The target is a DUF1433 domain-containing protein: MKESEKQALFQEAEAKAVKYFKDKYEMNVVITSKELLPEMALDSIAMEGHVVDQEDQEFTISYDYNDKKIKNFGMSPAIKAAIIEKGHDPFAK

The starting binder is an antibody Fv: VH: EVKLEESGAELVRPGASVTLSCAASGYLFANYGMHWVKQPPVGGLEWIGTLYPLIDFTAYNQNFKGRATLTADKSSSTAYMELRSLTSEDSAVYYCTRLRYYGYSPDESRHRSYWGQGTSVTVSS VL: DIQMTQSPSSLSASLGGKVTITCQSSQDIDNYLGWYQHKPGKGPRLLIHYATNLQPDIPSRFSGSGSGRDYSFSISNLEPEDTATYYCLQLKKFPLTFGAGTKLELK

Backbone model:
């Protein structure tokens, strides 16, 4: 995969993750880390992030670039509490 | 601060099994691969396998398939490796590790590899 | 499986000098390669990721280069603390595979 294609894929993954949190939880997030996982079963970009200005409200999330789907959510206790406070269910899905 | 703390040294007999543990702290455990690496007393490092706890994905080195089993307890953030049918060739130091893949972070302190201190296993005849 | 052929198996070098270690993969690995330092009694330490990218806190006298199937790792201005075994690791495909290692001794 060319470097330009990798960079485009990272940008796509970040955009999908940011949109996901905005749409589902009404949260503005920052992606602080992106990693391209090894081939042959994990055709995904793994990401870390947190809610804007709330560094303890952290999460992990993956983007499957073949399926074009966001999945594999990990959430800290702080972001779970914040989601519940907004009236959403962090355990749904 | 990310830390990986491995279980203590093991002295076992040939044919037995051993289970090693790796307790993780300082990061969201379930969505990262935990890898295991063998350091024999003679020879180089050998990758054993990985488990991604959230999705139950595993991959194994064929040399250990059928003898090694990787599991995790997400509630305690602890990864486990069971080695079965031990021989003297299994005498080694075993590391758990969270490896760094290709990626980007504005804060490079978030893009590191992390290694346990190693667990010594001695298989005596 | 991707095999990694690492050369040389051992080196002896003088303080202040330079050494180069190579790894060749059996197929293209697109720079998905790390270089590790391993000292007795300690876990391995990542020096270079993605073939060329220096880790934080690693001195700039360590460097990596290469692409495709052919990768090199160099240490310049050698210091006594550089005595260690060095490994490449490919991270493109499972199963992940190490090179056989290079033992470096300084005088």
């Amino acid at each position: 995969m060319k470097e330009s294609e990798k960079q485009a894929l990272f940008q796509e993954a970040e955009a999908k993750a940011v949109k996901y949190f905005k749409d589902k939880y009404e949260m503005n997030v920052v992606i602080t880390s992106k990693e391209l996982l090894p081939e042959m079963a994990l055709d995904s970009i793994a990401m870390e992030g947190h809610v804007v200005d709330q560094e303890d409200q952290e999460f992990t999330i993956s983007y499957d670039y073949n399926d074009k789907k966001i999945k594999n959510f990990g959430m800290s206790p702080a972001i779970k509490a914040a989601i519940i406070e907004k009236g959403h269910d962090p355990f749904a899905k | 601060e990310v830390k990986l703390e491995e279980s203590g040294a093991e002295l076992v007999r040939p044919g037995a099994s051993v289970t090693l543990s790796c307790a993780a702290s300082g990061y969201l455990f379930a969505n990262y691969g935990m890898h295991w690496v063998k350091q024999p007393p003679v020879g180089g490092l050998e990758w054993i396998g990985t488990l991604y706890p959230l999705i139950d994905f595993t991959a194994y080195n064929q040399n250990f398939k059928g003898r090694a089993t990787l599991t995790a307890d997400k509630s305690s953030s602890t990864a486990y490796m069971e080695l079965r049918s031990l021989t003297s060739e299994d005498s080694a130091v075993y590391y758990c590790t969270r490896l760094r893949y290709y990626g980007y972070s504005p804060d490079e302190s978030r893009h590191r590899s992390y290694w346990g201190q190693g667990t010594s296993v001695t298989v005596s005849s | 499986d991707i095999q990694m052929t690492q050369s040389p198996s051992s080196l002896s070098a003088s303080l202040g000098g330079k050494v180069t270690i190579t790894c060749q993969s059996s197929q293209d690995i697109d720079n998905y390669l790390g270089w590790y330092q391993h000292k007795p009694g300690k876990g391995p330490r990542l020096l270079i990721h993605y073939a060329t990218n220096l880790q934080p806190d690693i001195p700039s006298r360590f460097s990596g280069s290469g692409s495709g199937r052919d990768y090199s790792f160099s240490i310049s201005n050698l210091e006594p603390e550089d005595t260690a075994t060095y490994y490449c690791l490919q991270l493109k495909k499972f199963p992940l595979t190490f090179g056989a290692g290079t033992k470096l001794e300084l005088k």

The site spans a helix carrying E3, K6, Q7 and F10, a strand and loop from S33 to L42, and neighbouring strands and loops around E48, T60 and N72. Antibody residues always carry VH or VL; all others are the target's. Numbering is sequential along each chain. Every structure and binding outcome here is computed rather than measured.

In the presence of VH Y101F and VH R110Y, predicted binding appears diminished. VH F101 keeps the backbone hydrogen bond to E35 and the packing on E35 and P38, but loses L37. VH Y110 rests on S33, giving up the arginine's salt bridge with E48. Losing that charge pair may be costly, though either mutation could be responsible.

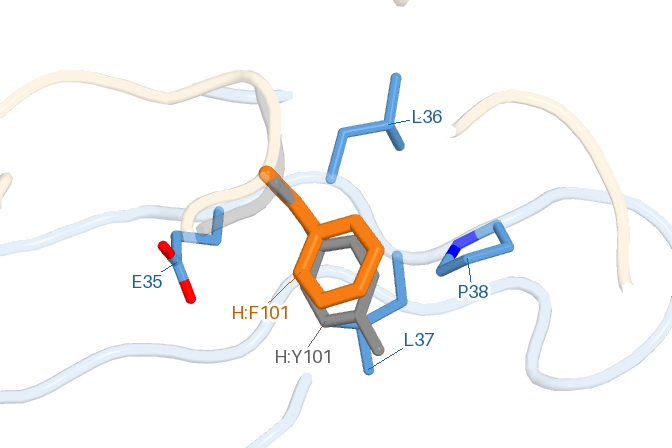
VH Y101F beside target E35 to P38, with the old side chain gray, the new one orange and target residues blue. In every panel, a dashed line is a polar contact in that particular model; only those that persist from model to model count as bonds in the text.

With VH R98Y and VH Y101F, binding drops sharply, per model, and no reliable complex emerges. VH R98 also pairs with E48, which a neutral tyrosine cannot do in the same way. Since the previous candidate docks with VH F101, suspicion falls on the lost arginine, without isolating it.

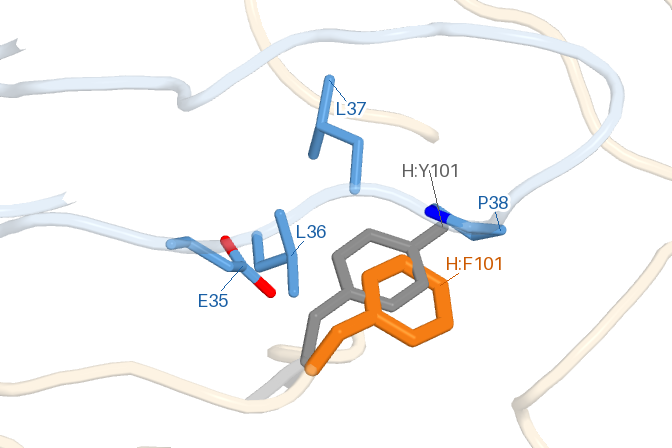
VH Y101F with target E35, L36, L37 and P38.

For the VH Y101S and VH Y102H variant, predicted binding probably deteriorates severely. The model cannot place it with confidence. In the parent sequence, VH Y101 covers E35, L37 and P38, while VH Y102 packs against K6 and F10 and hydrogen-bonds to E3 and Q7. Shrinking both plausibly strips too much surface from CDR-H3.

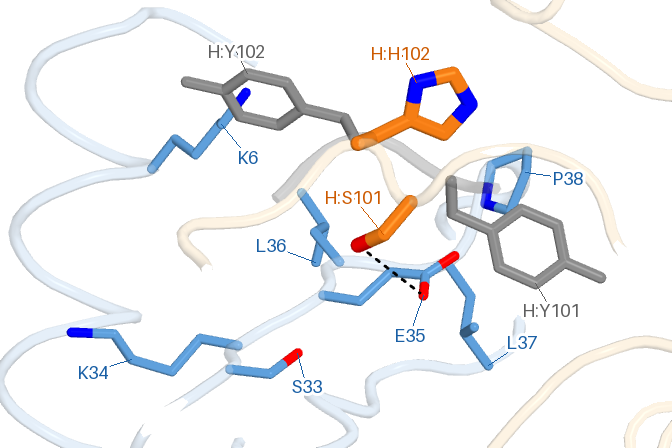
VH Y101S and VH Y102H near target K6 and S33 to P38.

The predicted outcome of VH Y52V is a large loss of engagement, again without a dependable pose. The CDR-H2 tyrosine lies against L42, and a short, branched valine probably cannot reach across to that hydrophobic side chain.

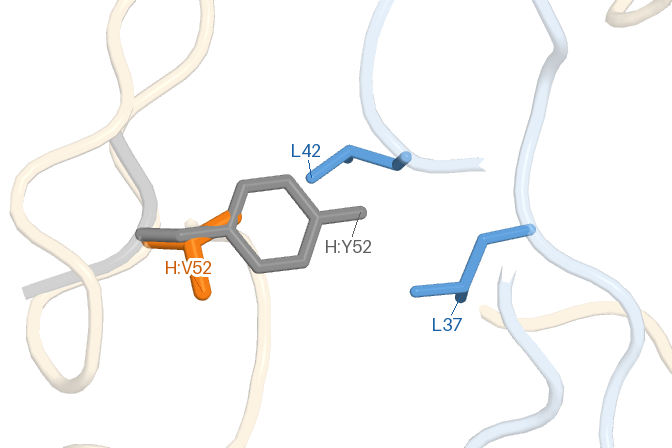
VH Y52V laid onto the parent's pose, with target L37 and L42.

According to the structural model, VH N31F with VH Y104L greatly decreases binding. VH F31 trades hydrogen bonds to T60 and the N72 backbone for packing on A46, M47, E48 and T60. VH L104 meets Q7 and F10 but loses the backbone pairing with K34. The VH R98 salt bridge and VH Y101 backbone bond also disappear, suggesting that the new packing displaces polar anchors.

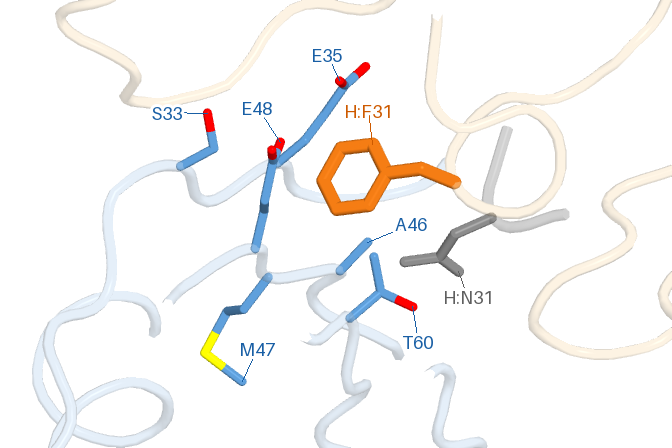
VH N31F near target A46 to E48 and T60, with the old binder laid onto the new pose.

In the presence of VH L28P and VL L91Q, predicted binding appears greatly diminished, and the docking becomes uncertain. VH L28 lies across E58 to T60, M75 and S76, whereas VL L91 only grazes P38. Proline could shorten that reach and distort CDR-H1, though the light-chain glutamine may also contribute.

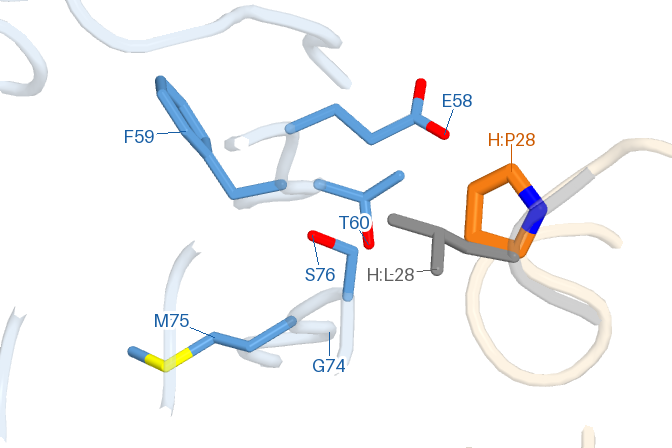
VH L28P laid onto the parent's pose, with target E58 to T60 and G74 to S76.

With VH L28F, binding rises, per model. The ring retains E58, F59, T60 and M75, and exchanges S76 for G74. A flat aromatic face probably suits the surface beside this glycine, enough to offset VH N31 losing its hydrogen bond to T60. This candidate becomes the parent sequence.

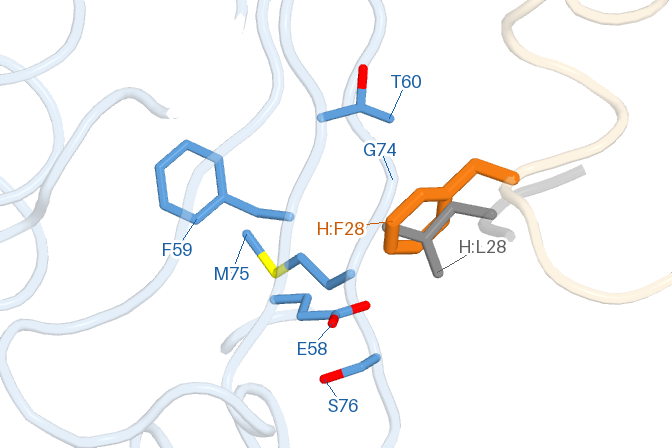
VH L28F with target E58 to T60 and G74 to S76.

For the VH G103N and VL K92R variant, predicted binding probably deteriorates substantially. VH N103 packs on E35, which the glycine only brushes, and VL R92 replaces a backbone hydrogen bond to E39 with a salt bridge. Both look attractive, but VH H111 loses its hold on E35 and VH P106 leaves T32. The new side chain may unsettle CDR-H3 in this setting.

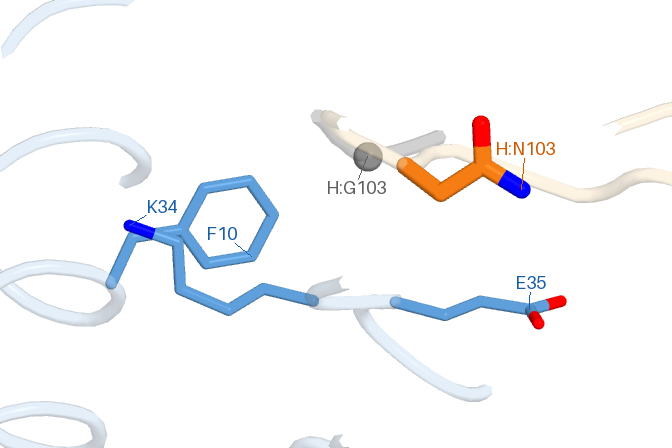
VH G103N with target F10, K34 and E35.

The predicted outcome of VH Y102A with VL Y50W is a large loss, with no trustworthy pose. Both tyrosines address the helix: VH Y102 hydrogen-bonds to Q7 and packs on K6 and F10, while VL Y50 hydrogen-bonds to E3 and K6. Alanine removes one ring, and tryptophan cannot reproduce the other's hydroxyl, so the helix probably loses much of its support.

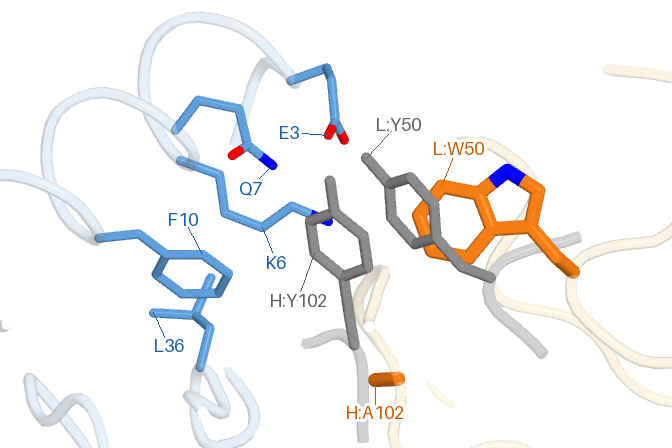
VH Y102A and VL Y50W with target E3, K6, Q7, F10 and L36.

According to the structural model, VH L54F greatly decreases binding. The ring packs on N72 just as leucine does, finding no new partner. Elsewhere VH H111 loses E35 and VH Y101 loses L37, while VH N31 regains its bond to T60. These mixed changes do not readily explain so large a fall.

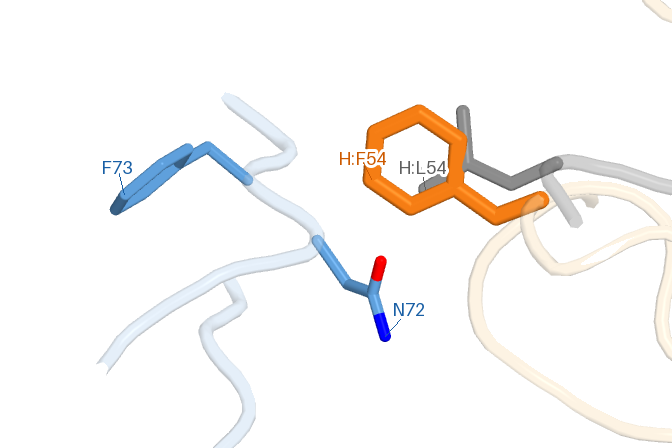
VH L54F with target N72 and F73.

In the presence of VH Y52R and VH Y104S, predicted binding appears much diminished, and no convincing complex forms. Arginine brings a charge to the position facing hydrophobic L42. Serine removes a ring that, in this parent sequence, packs on Q7 and F10 and hydrogen-bonds to Q7. Either could be damaging.

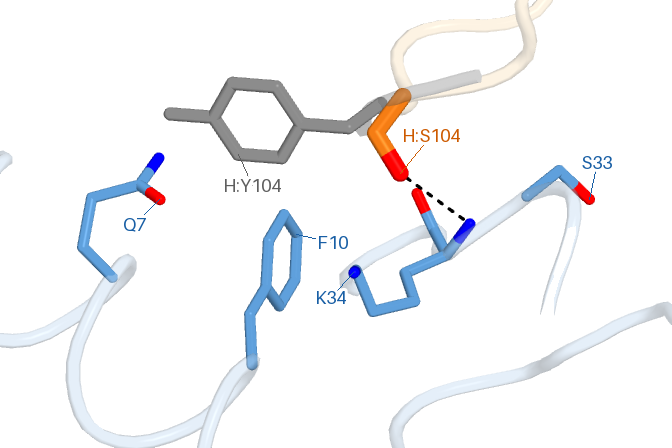
VH Y104S with target Q7, F10, S33 and K34.

With VH Y102F, binding drops steeply, per model. Only a hydroxyl is removed, yet the residue loses its Q7 hydrogen bond, its packing on K6 and F10, and its backbone pairing with L36, ending up just brushing E35. The hydroxyl seems to hold the ring against the helix.

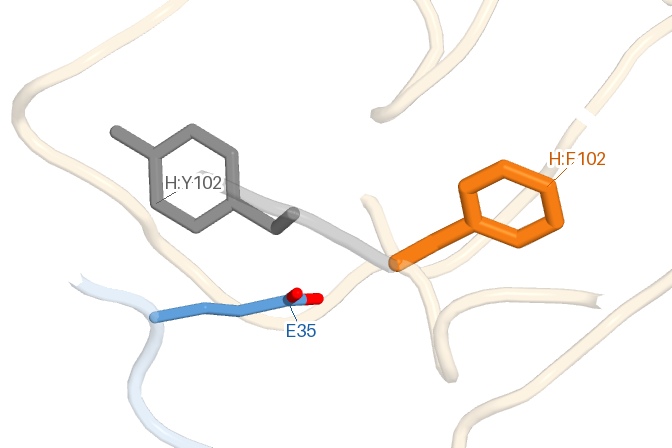
VH Y102F near target E35, with the old binder laid onto the new pose.

For the VH F57V and VH Y101W variant, predicted binding probably deteriorates. VH W101 reproduces the tyrosine's contacts with E35, L37 and P38. VH V57, however, loses A41 and scarcely reaches L42. That lost hydrophobic cover is the likelier cause, although the mutations are not separated.

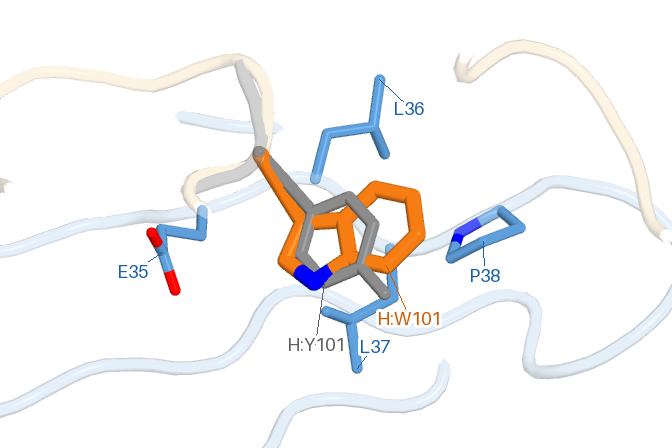
VH Y101W with target E35, L36, L37 and P38.

The predicted outcome of VH L54F with VH I55Y is an improvement. Where isoleucine hardly meets L42 and N72, VH Y55 packs on L37, L42 and S44 and hydrogen-bonds to S62. VH F54 now reaches F73 as well as N72. Because VH L54F alone fares badly on the same parent, adding the tyrosine makes the difference, probably by filling a hydrophobic patch with a polar rim. Whether it needs VH F54 is untested. Both mutations enter the parent sequence.

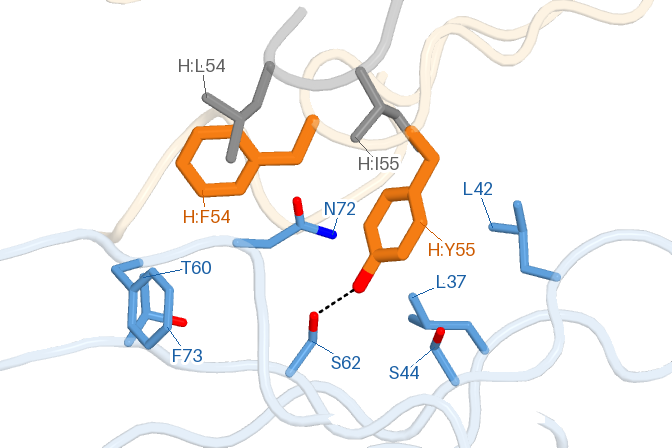
VH L54F and VH I55Y with target L37, L42, S44, S62, N72 and F73.

According to the structural model, VH G103N with VL K92R, applied to this new parent sequence, increases binding. VH N103 again packs on E35, and VH Y102 gains packing on L36. VL R92 only skims E39, though the lysine here has no consistent contact. This time VH H111 and VH P106 lose nothing, so the altered CDR-H2 may support a pose that accommodates the pair. The contacts explain the reversal only partly, and both mutations are carried forward.

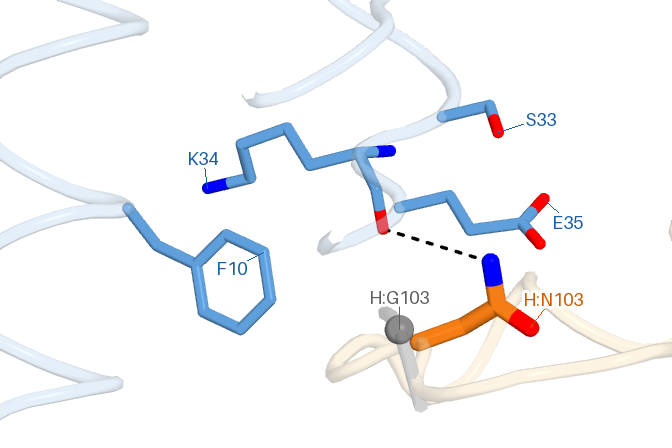
VH G103N with target F10 and S33 to E35.

In the presence of VH Y102N, predicted binding appears diminished. Asparagine keeps the backbone pairing with L36 but loses the hydrogen bonds to E3 and Q7 and the packing on E3, K6, F10 and L36. Together with the phenylalanine result, this suggests the position needs both the ring and its polar tip.

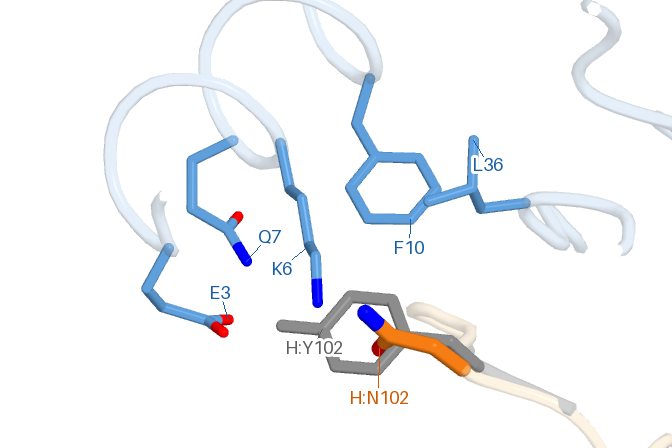
VH Y102N with target E3, K6, Q7, F10 and L36.

With VH F28I and VH Y101F, binding drops heavily, per model. VH I28 no longer reaches E48 or E58, and VH F101 keeps its backbone bond to E35 but stops packing on it. VH N31 also loses its bond to T60. A restored salt bridge between VH R98 and E48 apparently cannot compensate for the reduced coverage.

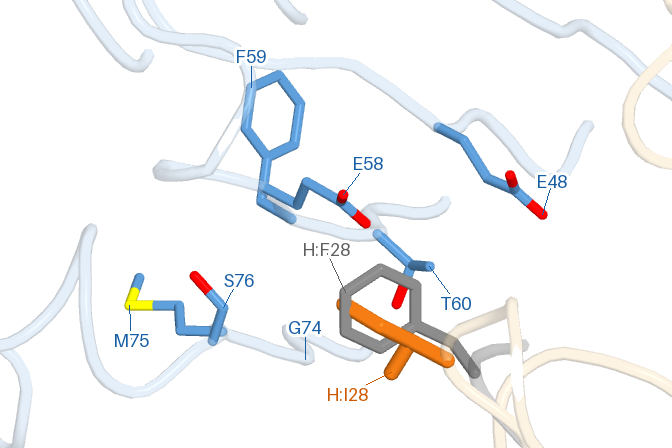
VH F28I with target E48, E58 to T60 and G74 to S76.

For the VH F57R and VL F94D variant, predicted binding probably deteriorates drastically, leaving no credible pose. The two phenylalanines cover P38, A41 and L42 between them. Charged replacements would be costly to bury there, and the aspartate may also be repelled by nearby E39.

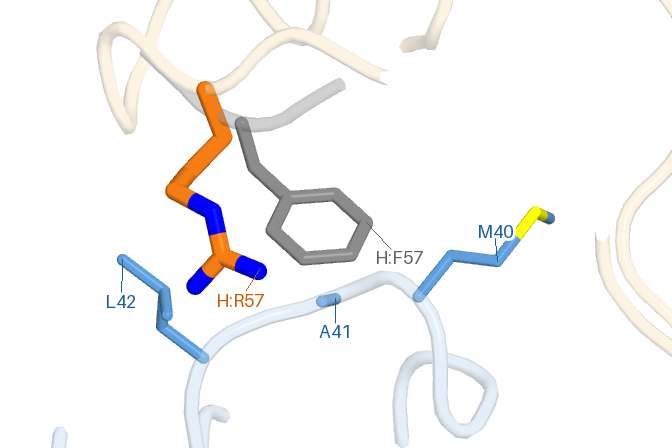
VH F57R with target M40, A41 and L42.

The best design combines VH L28F, VH L54F, VH I55Y, VH G103N and VL K92R, and is predicted to bind far better than the start, with a confidently modelled interface: VH: EVKLEESGAELVRPGASVTLSCAASGYFFANYGMHWVKQPPVGGLEWIGTLYPFYDFTAYNQNFKGRATLTADKSSSTAYMELRSLTSEDSAVYYCTRLRYYNYSPDESRHRSYWGQGTSVTVSS VL: DIQMTQSPSSLSASLGGKVTITCQSSQDIDNYLGWYQHKPGKGPRLLIHYATNLQPDIPSRFSGSGSGRDYSFSISNLEPEDTATYYCLQLRKFPLTFGAGTKLELK

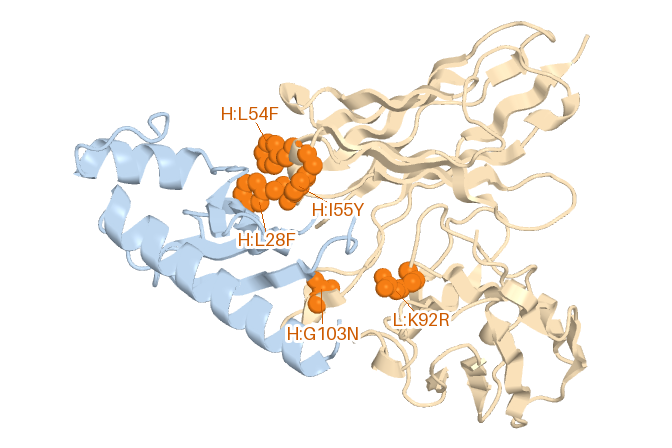
The final complex, with the target pale blue, the binder pale orange and side chains differing from the start as orange spheres.

Against this target, the predictions favor aromatic cover secured by hydrogen bonds. The helix wants tyrosine at VH 102, supported by VL Y50 and VH Y104. The hydrophobic stretch from L37 to L42 favors rings at VH 52, VH 55, VH 57, VH 101 and VL 94, with the VH Y55 hydroxyl reaching S62. The surface around F59 and G74 prefers phenylalanine at VH 28, beside a small, polar VH N31 bonding to T60. VH R98 supplies a positive partner for the acidic strands, pairing with E48 at the start and E35 in the best design.

The predictions argue against shrinking these rings, removing tyrosine hydroxyls, replacing the CDR-H3 arginines with tyrosine, or placing charge against A41 and L42, although much of that evidence comes from paired mutations. Context matters too: VH F54 is favored only alongside VH Y55, and VH N103 with VL R92 only once that CDR-H2 pair is in place.